Scientist: A tryptophan near the N-terminus stands out in this site on UPF0235 protein DWH78_15465, from Planctomycetota. The binder is a helical minibinder of 94 residues.

The target sequence is: MTLSESWASCVKHLRGSVATLSELSAALLQTPDGVVIRVYVQPKARREQIVGMHGDRLKLAVTEPPDKGKATAAVLRLLAASVNIAPSQTETIRGDISRQKDVLLRGLTVPQVAAAILEVLKIAR

The starting binder is: SEKEREKRLKKVEAAAEKDGSIYKPIKELEKAAKEEGLSPENDKDFRNMMNLLKQTVAAVAAGLMSLEEAAKILELFVDPEFVEEIIKYLRANQ

The two are predicted to dock like this:
Amino acid sequence: MTLSESWASCVKHLRGSVATLSELSAALLQTPDGVVIRVYVQPKARREQIVGMHGDRLKLAVTEPPDKGKATAAVLRLLAASVNIAPSQTETIRGDISRQKDVLLRGLTVPQVAAAILEVLKIAR
Amino acid sequence: SEKEREKRLKKVEAAAEKDGSIYKPIKELEKAAKEEGLSPENDKDFRNMMNLLKQTVAAVAAGLMSLEEAAKILELFVDPEFVEEIIKYLRANQ
């Protein structure tokens, strides 16, 4: 394969397949402590799942009700499982009592989180 | 530590911006895309993708990610031929 053919293939791939990943990456922020992920929480759902994008936030469904921190705990557990870290490595840093939450995922990089969530979304389809 | 981790990542990013050697394959991709009218300035999706590629390279160079993990992540973004090019450059700089 010539160099020009290889570059042309890469450009076509980027144009054709990056939209979901681009939307997801907009919800992720690299910090010194890990990745902050911006989420939108749907409580009292039929099942626990990562739903997809809701604006510039990742929409999560949890079965727990919104009161007394139950939905928040379920959100942290779901995120931890999805990116393969312990729940103790997760923390709500904004929106503790809001459907719009910012959650710190300690010890990860943005590419790691983006890849893990993308895989979950592919399977859930 | 988390502070030490951030320091290493920032040092690699700063050195790479100045020297650019570990980013060379990504710079060539950006150049080829620009010739076809696609650039970080005019396309948000392309900009976000290029940032993810650069962050992956920087994470490996900083010792925060293995070459094997990087290859698996990069395969989500670009064709296998380009992944091999990036891994080749990362391995050569270790």

Colleague: That is the target's W7, which meets binder residues L29, A32 and F82. Binder helix 3 runs past the target's L14, L21 and S22, and helix 4 lies against its P111, Q112 and A115. Every structure and outcome here is computed, so treat each as a plausible estimate, not a measurement.

Scientist: Binder E2, in helix 1, only grazes the target's P32 and R106. Quick sanity check on E2→W: gain, loss, or wash?

Colleague: A predicted loss, so E2 stays. The tryptophan hydrogen-bonds to the backbone of target T31 and P32 and lies against P32, D33 and G107. Those added contacts don't explain the drop.

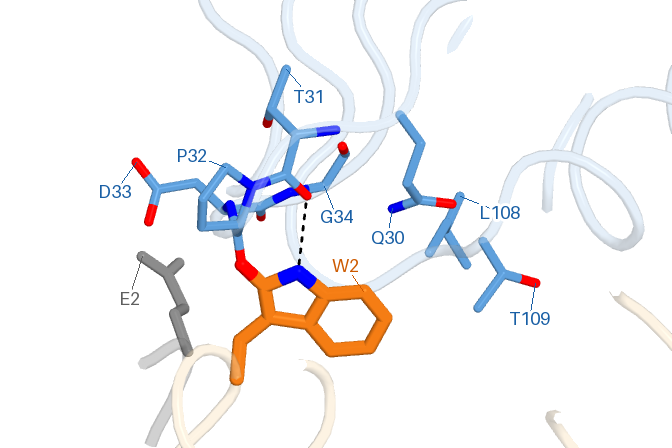
E2→W beside target T31, P32 and D33, with the old side chain gray, the new one orange and target residues blue. In every panel, a dashed line is a polar contact in that particular model; the text counts only contacts that most of the models share.

Scientist: Good or bad for binding: E2→F, at that same loosely engaged glutamate?

Colleague: Neither, in the prediction, and it isn't kept. The ring spreads over target P32, D33, G34, G107 and L108. Apparently, covering these loops with a hydrophobic ring is not enough to help.

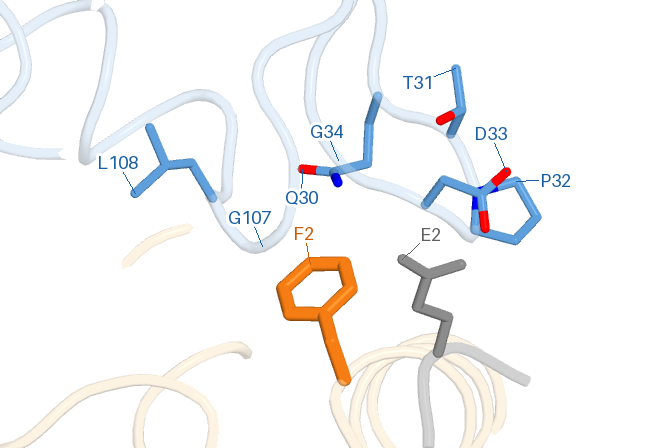
E2→F with target P32, D33, G34, G107 and L108.

Scientist: Binder A59, in helix 3, just reaches target T109. Does the binder bind better with A59→D?

Colleague: Yes, it is predicted to, and this mutant becomes the running best. The aspartate rests against T109 and hydrogen-bonds to it. A short carboxylate probably suits this threonine because it accepts a hydrogen bond, which alanine's methyl cannot. Binder L52 and F77 also pick up target P111 and L118, respectively.

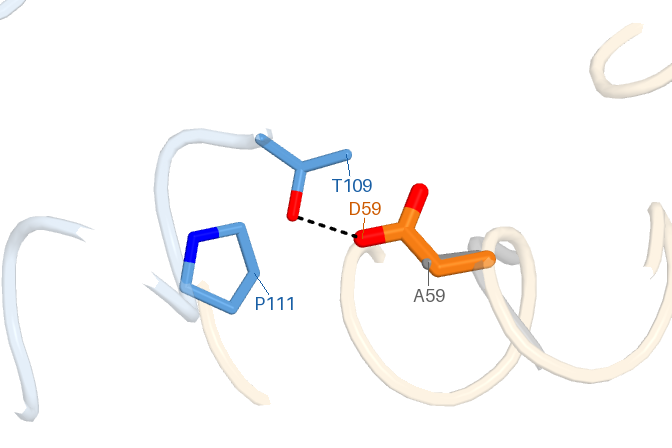
A59→D with target T109 and P111.

Scientist: Binder L76, in helix 4, sits against target A115. Does the L76→F mutant bind less or more avidly than the running best?

Colleague: Less avidly, as modelled, so leucine stays. The phenylalanine keeps A115 and adds target L118 and E119, while binder E6 loses target P32. A rigid ring here may shift how the binder sits.

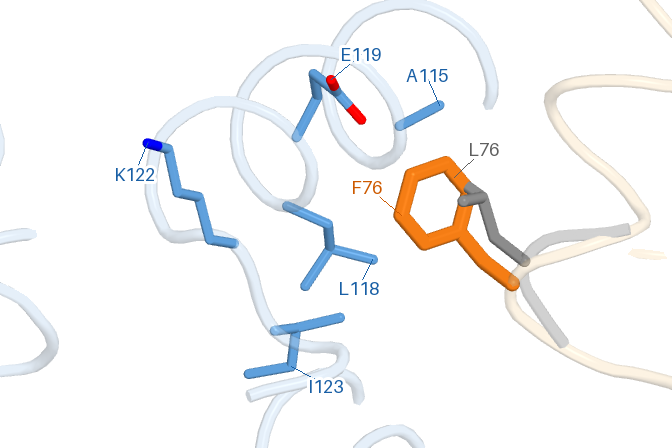
L76→F with target A115, L118 and E119.

Scientist: Binder L9 has no consistent partner. In helix 3, D45 touches target V18 and S22, both D45 and N48 hydrogen-bond to S22, and M49 meets target L14 and V18. How is the thermodynamic favourability of binding affected by L9→F, D45→V, N48→Y and M49→V together?

Colleague: It is predicted to fall steeply, and all are discarded. No reliable bound arrangement emerges, so the new contacts are unknown. Replacing both hydrogen-bond partners of S22 is a plausible cause, but no single mutation can be blamed.

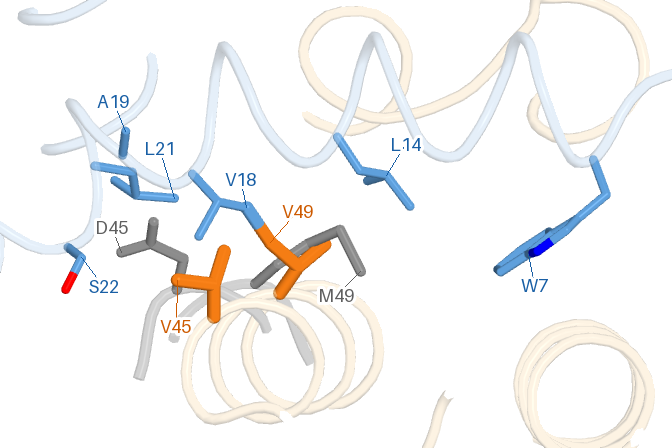
M49→V and D45→V with target L14, V18, A19 and S22.

Scientist: Binder E6, in helix 1, leans on target P32. Is E6→Y a gain, a loss, or a wash?

Colleague: A computed gain, and it joins D59 in the running best. The tyrosine lies along target Q30, T31 and P32, where its broad ring likely fits better than a flexible, charged side chain. Nearby, binder K3 gains a salt bridge to target D33, and binder E2 engages target R106 and the G107 backbone, although binder F82 loses target L3.

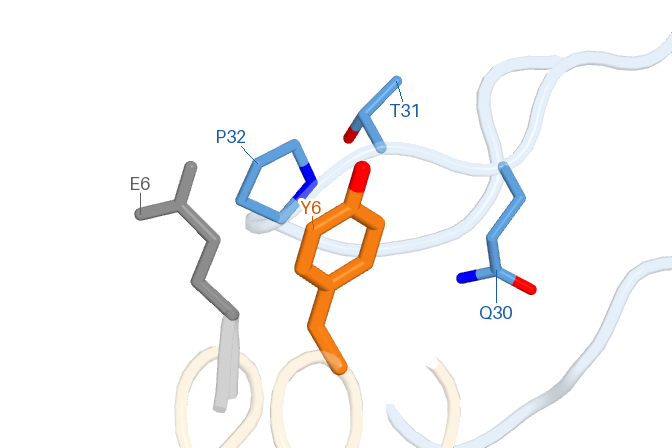
E6→Y with target Q30, T31 and P32, the old binder laid onto the new pose.

Scientist: Binder M65, in a loop, touches target Q112. Good or bad for binding: M65→V?

Colleague: Neither good nor bad, by prediction, so methionine stays. Valine still reaches Q112, suggesting that this contact needs no long side chain. The salt bridge from binder K3 to target D33 disappears without an evident net cost.

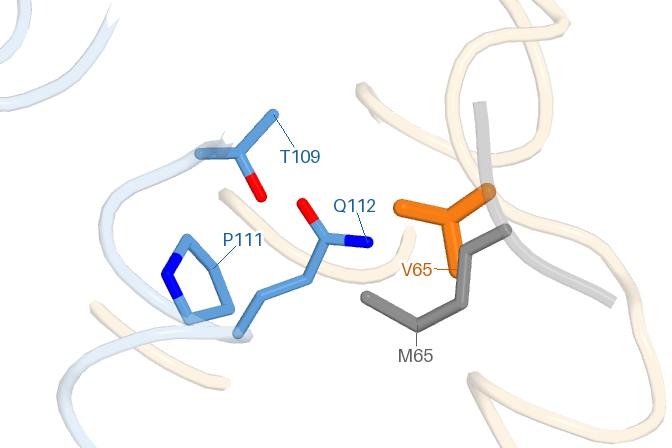
M65→V with target T109, P111 and Q112.

Scientist: Binder F46, in helix 3, rests on target L14. Is binding better with F46→M?

Colleague: No, it is expected to be about the same, and F46 stays. Methionine merely brushes target W7, so the ring's contact with L14 probably contributes little.

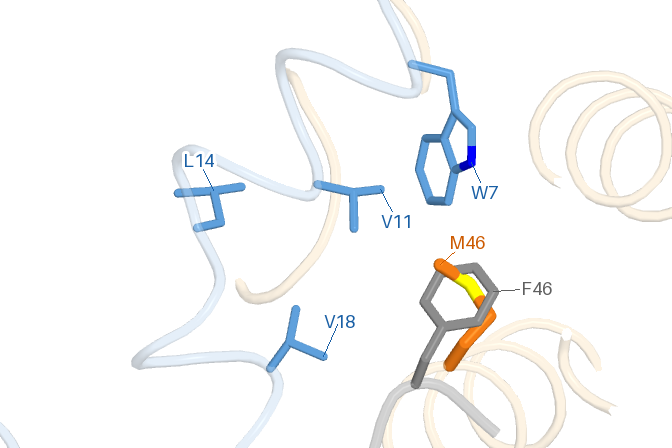
F46→M with target W7 and L14.

Scientist: Binder D59 hydrogen-bonds to target T109, and M65 touches target Q112. Binder L76 meets target A115 and L118, and loop residue D79 meets target C10 and H13. Does a mutant with D59→Y, M65→Y, L76→Y and D79→T bind less or more avidly?

Colleague: Far less avidly, the prediction says, and none is kept. Y59 touches T109 without the hydrogen bond, which Y65 now supplies. Y76 hydrogen-bonds to target E119, T79 keeps only C10, and binder N48 loses its bond to target S22. Losing the helpful aspartate and putting a ring at 76 again are both suspects, but their effects can't be separated.

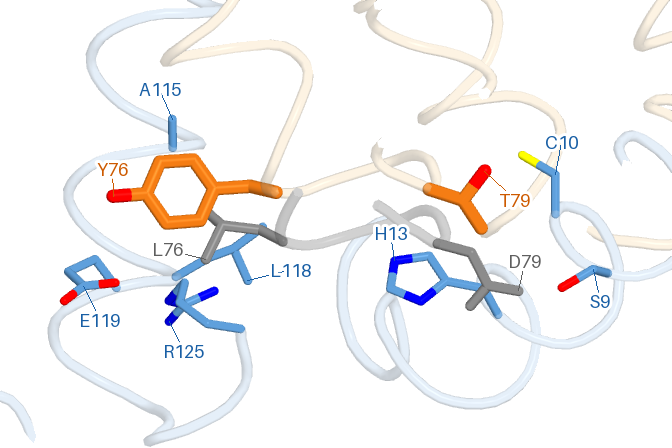
L76→Y and D79→T with target C10, H13, A115 and E119.

Scientist: Binder E28, in helix 2, lies against target W7. What does E28→R do to the favourability of binding?

Colleague: It is essentially unaffected in the model, so E28 stays. Arginine only skims target L3 and W7. Tolerance of a charge reversal suggests that charge matters little here.

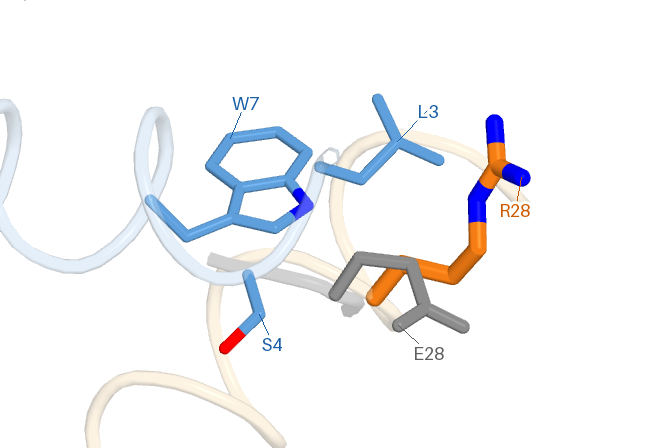
E28→R with target L3, S4 and W7.

Scientist: Binder M49 touches target L14, V18 and L21, and L52 touches target L21 and P111. L76 meets target A115 and L118, and I86, in helix 5, meets target W7. Quick check on M49→E, L52→F, L76→R and I86→L together: gain, loss, or wash?

Colleague: A predicted wash, and none carries forward. E49 keeps only L14, F52 retains its partners, and L86 loses steady contact. R76 forms a salt bridge with target E119 and bonds to the L118 backbone, but lies near the target's K122, another positive charge. Gains and losses may cancel.

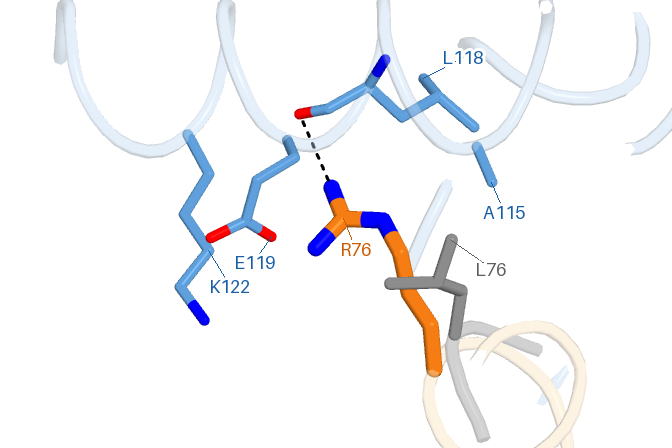
L76→R with target L118, E119 and K122.

Scientist: Binder P25, in helix 2, also sits against target W7. Is P25→Q good or bad for binding?

Colleague: Bad, as computed, so proline stays. Glutamine touches target L3 instead. Farther off, binder L64 loses target T109, and binder E69 and I73 lose target Q112. The compact proline may help seat the whole binder.

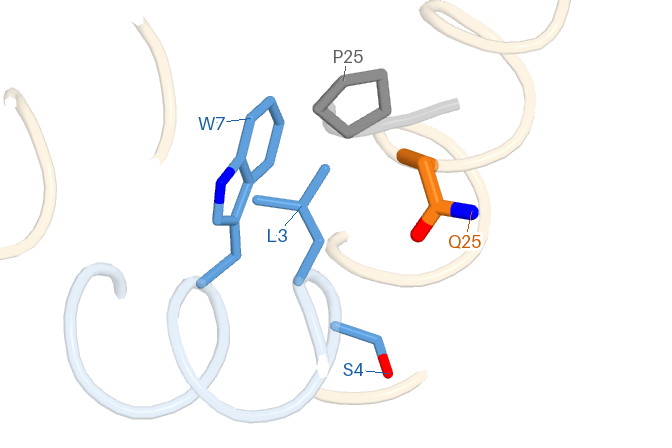
P25→Q with target L3, S4 and W7.

Scientist: Binder A32, on the same helix, is another neighbour of target W7. Does the binder do better with A32→F?

Colleague: No, predicted binding is about the same, and alanine stays. The ring keeps W7 and adds target L3. There seems to be room for bulk here, but no reward for it.

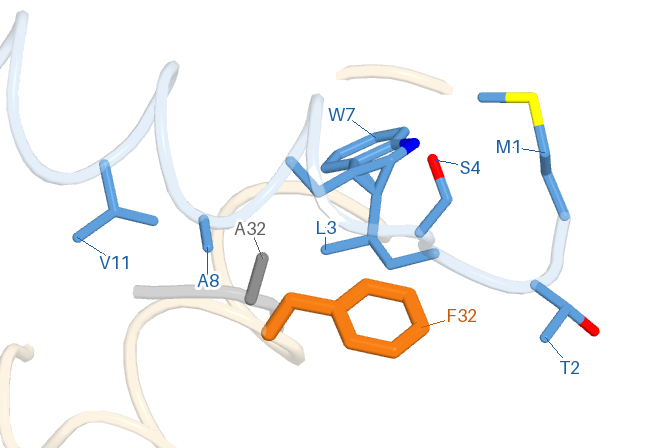
A32→F with target L3 and W7.

Scientist: Binder E2 now touches target D33, G34 and R106 and bonds to the G107 backbone. Binder E36, in helix 2, has no stable partner, N48 hydrogen-bonds to target S22, and M65 meets target Q112. May I ask whether E2→Y, E36→Q, N48→D and M65→I together make binding less or more avid?

Colleague: More avid, by prediction, and all of them enter the running best. Y2 covers target P32, D33, G34, G107 and L108, and hydrogen-bonds to Q30 and the backbone of T31 and L108. Q36 grazes target W7 and A8, while D48 and I65 preserve the earlier contacts. Binder K44 gains a bond to S22, and binder Y6 and L9 let go of Q30.

Tyrosine may suit position 2 because it pairs phenylalanine's coverage with a hydrogen-bonding hydroxyl, whereas tryptophan has a different shape and bonds differently. But those rings were assessed without Y6, and Y2 arrives in a group, so it can't take the credit alone.

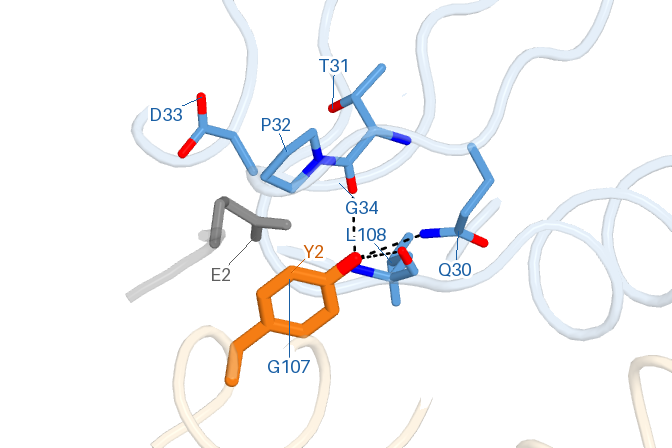
E2→Y with target Q30, T31, P32 and L108, the old binder laid onto the new pose.

Scientist: Binder L38, in a loop, touches target V11. How does L38→A affect the thermodynamic favourability of binding?

Colleague: It is predicted to hold about level, and leucine stays. Alanine makes no lasting target contact, so the contact with V11 looks dispensable.

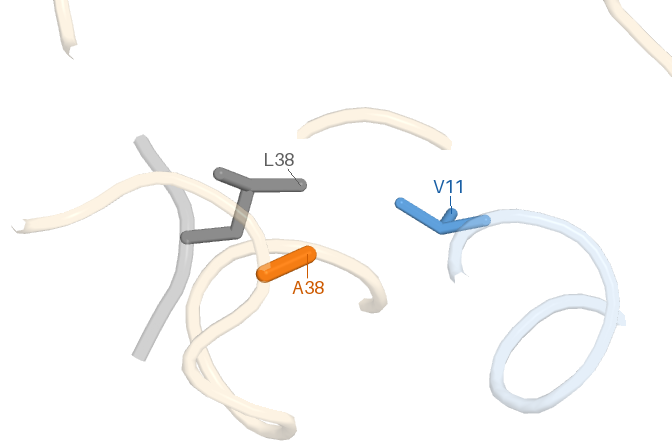
L38→A with target V11, the old binder laid onto the new pose.

Scientist: Binder L29, in helix 2, rests on target W7. Gain, loss, or wash for L29→A?

Colleague: A wash in the model, and it isn't kept. Alanine still reaches W7. Binder A32 loses that tryptophan while binder D59 gains target P111, among other shifts, so small adjustments may absorb the lost bulk.

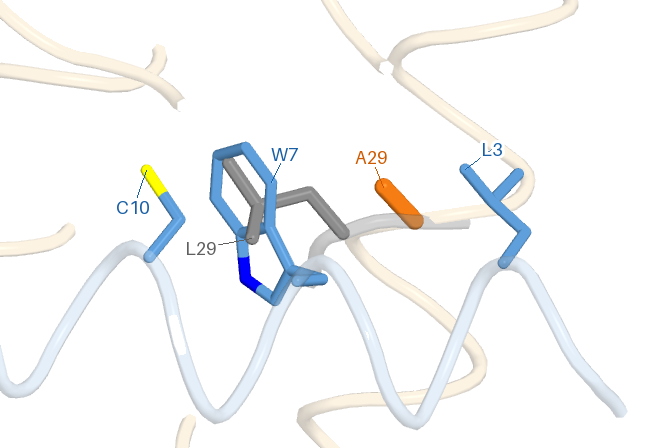
L29→A with target L3, W7 and C10.

Scientist: Back to binder L38, against target V11. Good or bad: L38→R?

Colleague: Neither, as predicted, so leucine remains. Arginine makes only glancing contact with target V18. With both small and charged replacements tolerated, this position is probably peripheral.

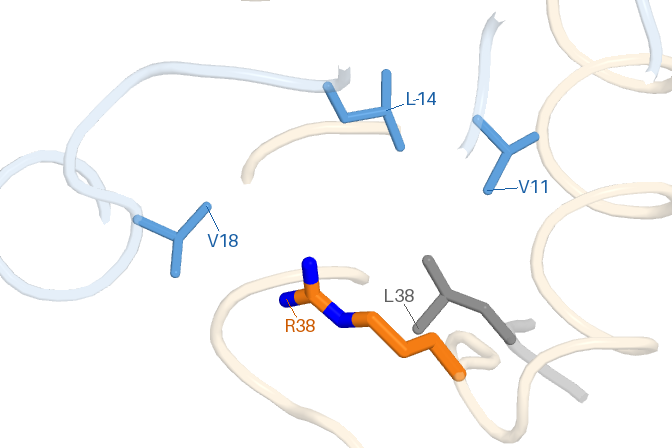
L38→R with target V11, L14 and V18.

Scientist: Binder K44, in helix 3, hydrogen-bonds to target S22. Does the binder bind better with K44→T?

Colleague: No, computed binding is about the same, and lysine stays. Threonine bonds to S22 through its own backbone, which may be why the lysine side chain isn't needed.

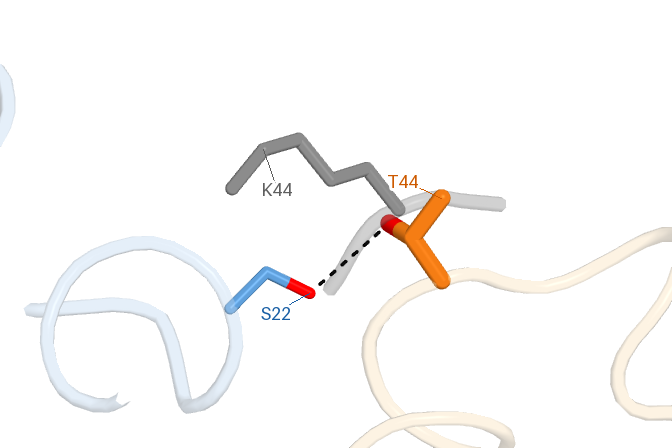
K44→T with target S22.

Scientist: Binder E28 now only brushes target L3. Does the E28→Q mutant bind less or more avidly than the running best?

Colleague: About equally avidly, as modelled, so it isn't adopted. Glutamine lightly touches target L3 and W7. Like the arginine result, this suggests an edge position indifferent to charge.

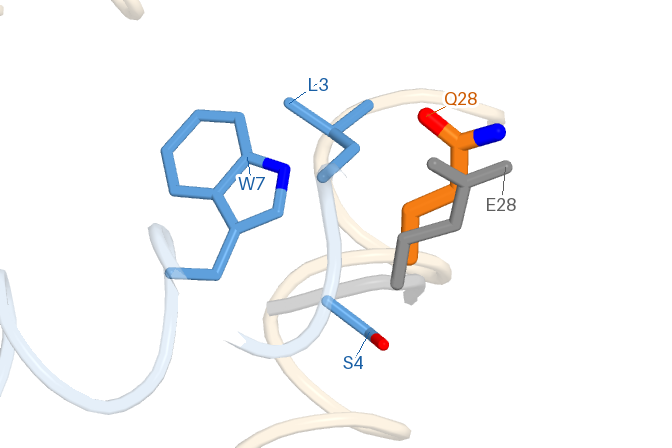
E28→Q with target L3, S4 and W7.

Scientist: Which design comes out best overall?

Colleague: The one carrying E2→Y, E6→Y, E36→Q, N48→D, A59→D and M65→I. It is predicted to bind far better than the start, with a confidently modelled interface.

Its sequence is: SYKERYKRLKKVEAAAEKDGSIYKPIKELEKAAKEQGLSPENDKDFRDMMNLLKQTVADVAAGLISLEEAAKILELFVDPEFVEEIIKYLRANQ

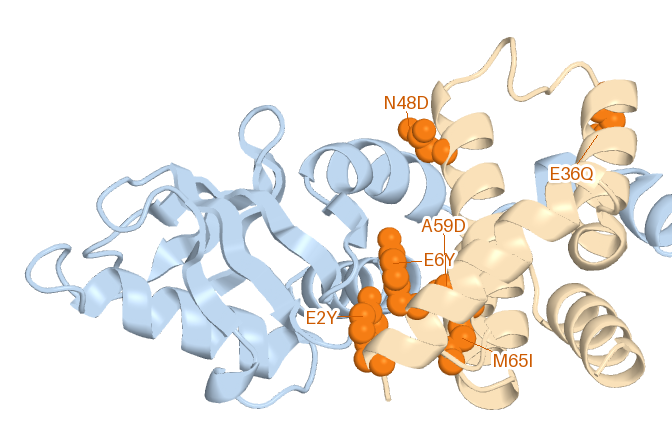
The final complex, with the target pale blue, the binder pale orange and side chains that differ from the start as orange spheres.

Scientist: So what does this target want from a binder?

Colleague: The predictions most clearly favor aspartate at binder position 59, hydrogen-bonding to target T109, and tyrosine at 6, lying on target T31 and P32. Each helps as a single mutation. Tyrosine at 2, spanning the target loops around P32 and G107, is favored only as part of a group.

They also favor keeping compact P25 in the binder and leucine at 76, against target A115 and L118. Small polar side chains at 45 and 48 appear to suit target S22, though that evidence comes from combined mutations. Binder M49, L52, I73 and F77 supply hydrophobic contact with the target's helices, but none is varied alone.

Binder positions 28, 29, 32, 38, 44, 46 and 65 tolerate their single replacements without predicted benefit. The predictions argue against tryptophan at 2, glutamine at 25, an aromatic ring at 76, and swapping several polar contacts for bulky or greasy side chains at once. They favor side chains matched to their partners in size and hydrogen bonding, since touching more of this target often brings no predicted gain.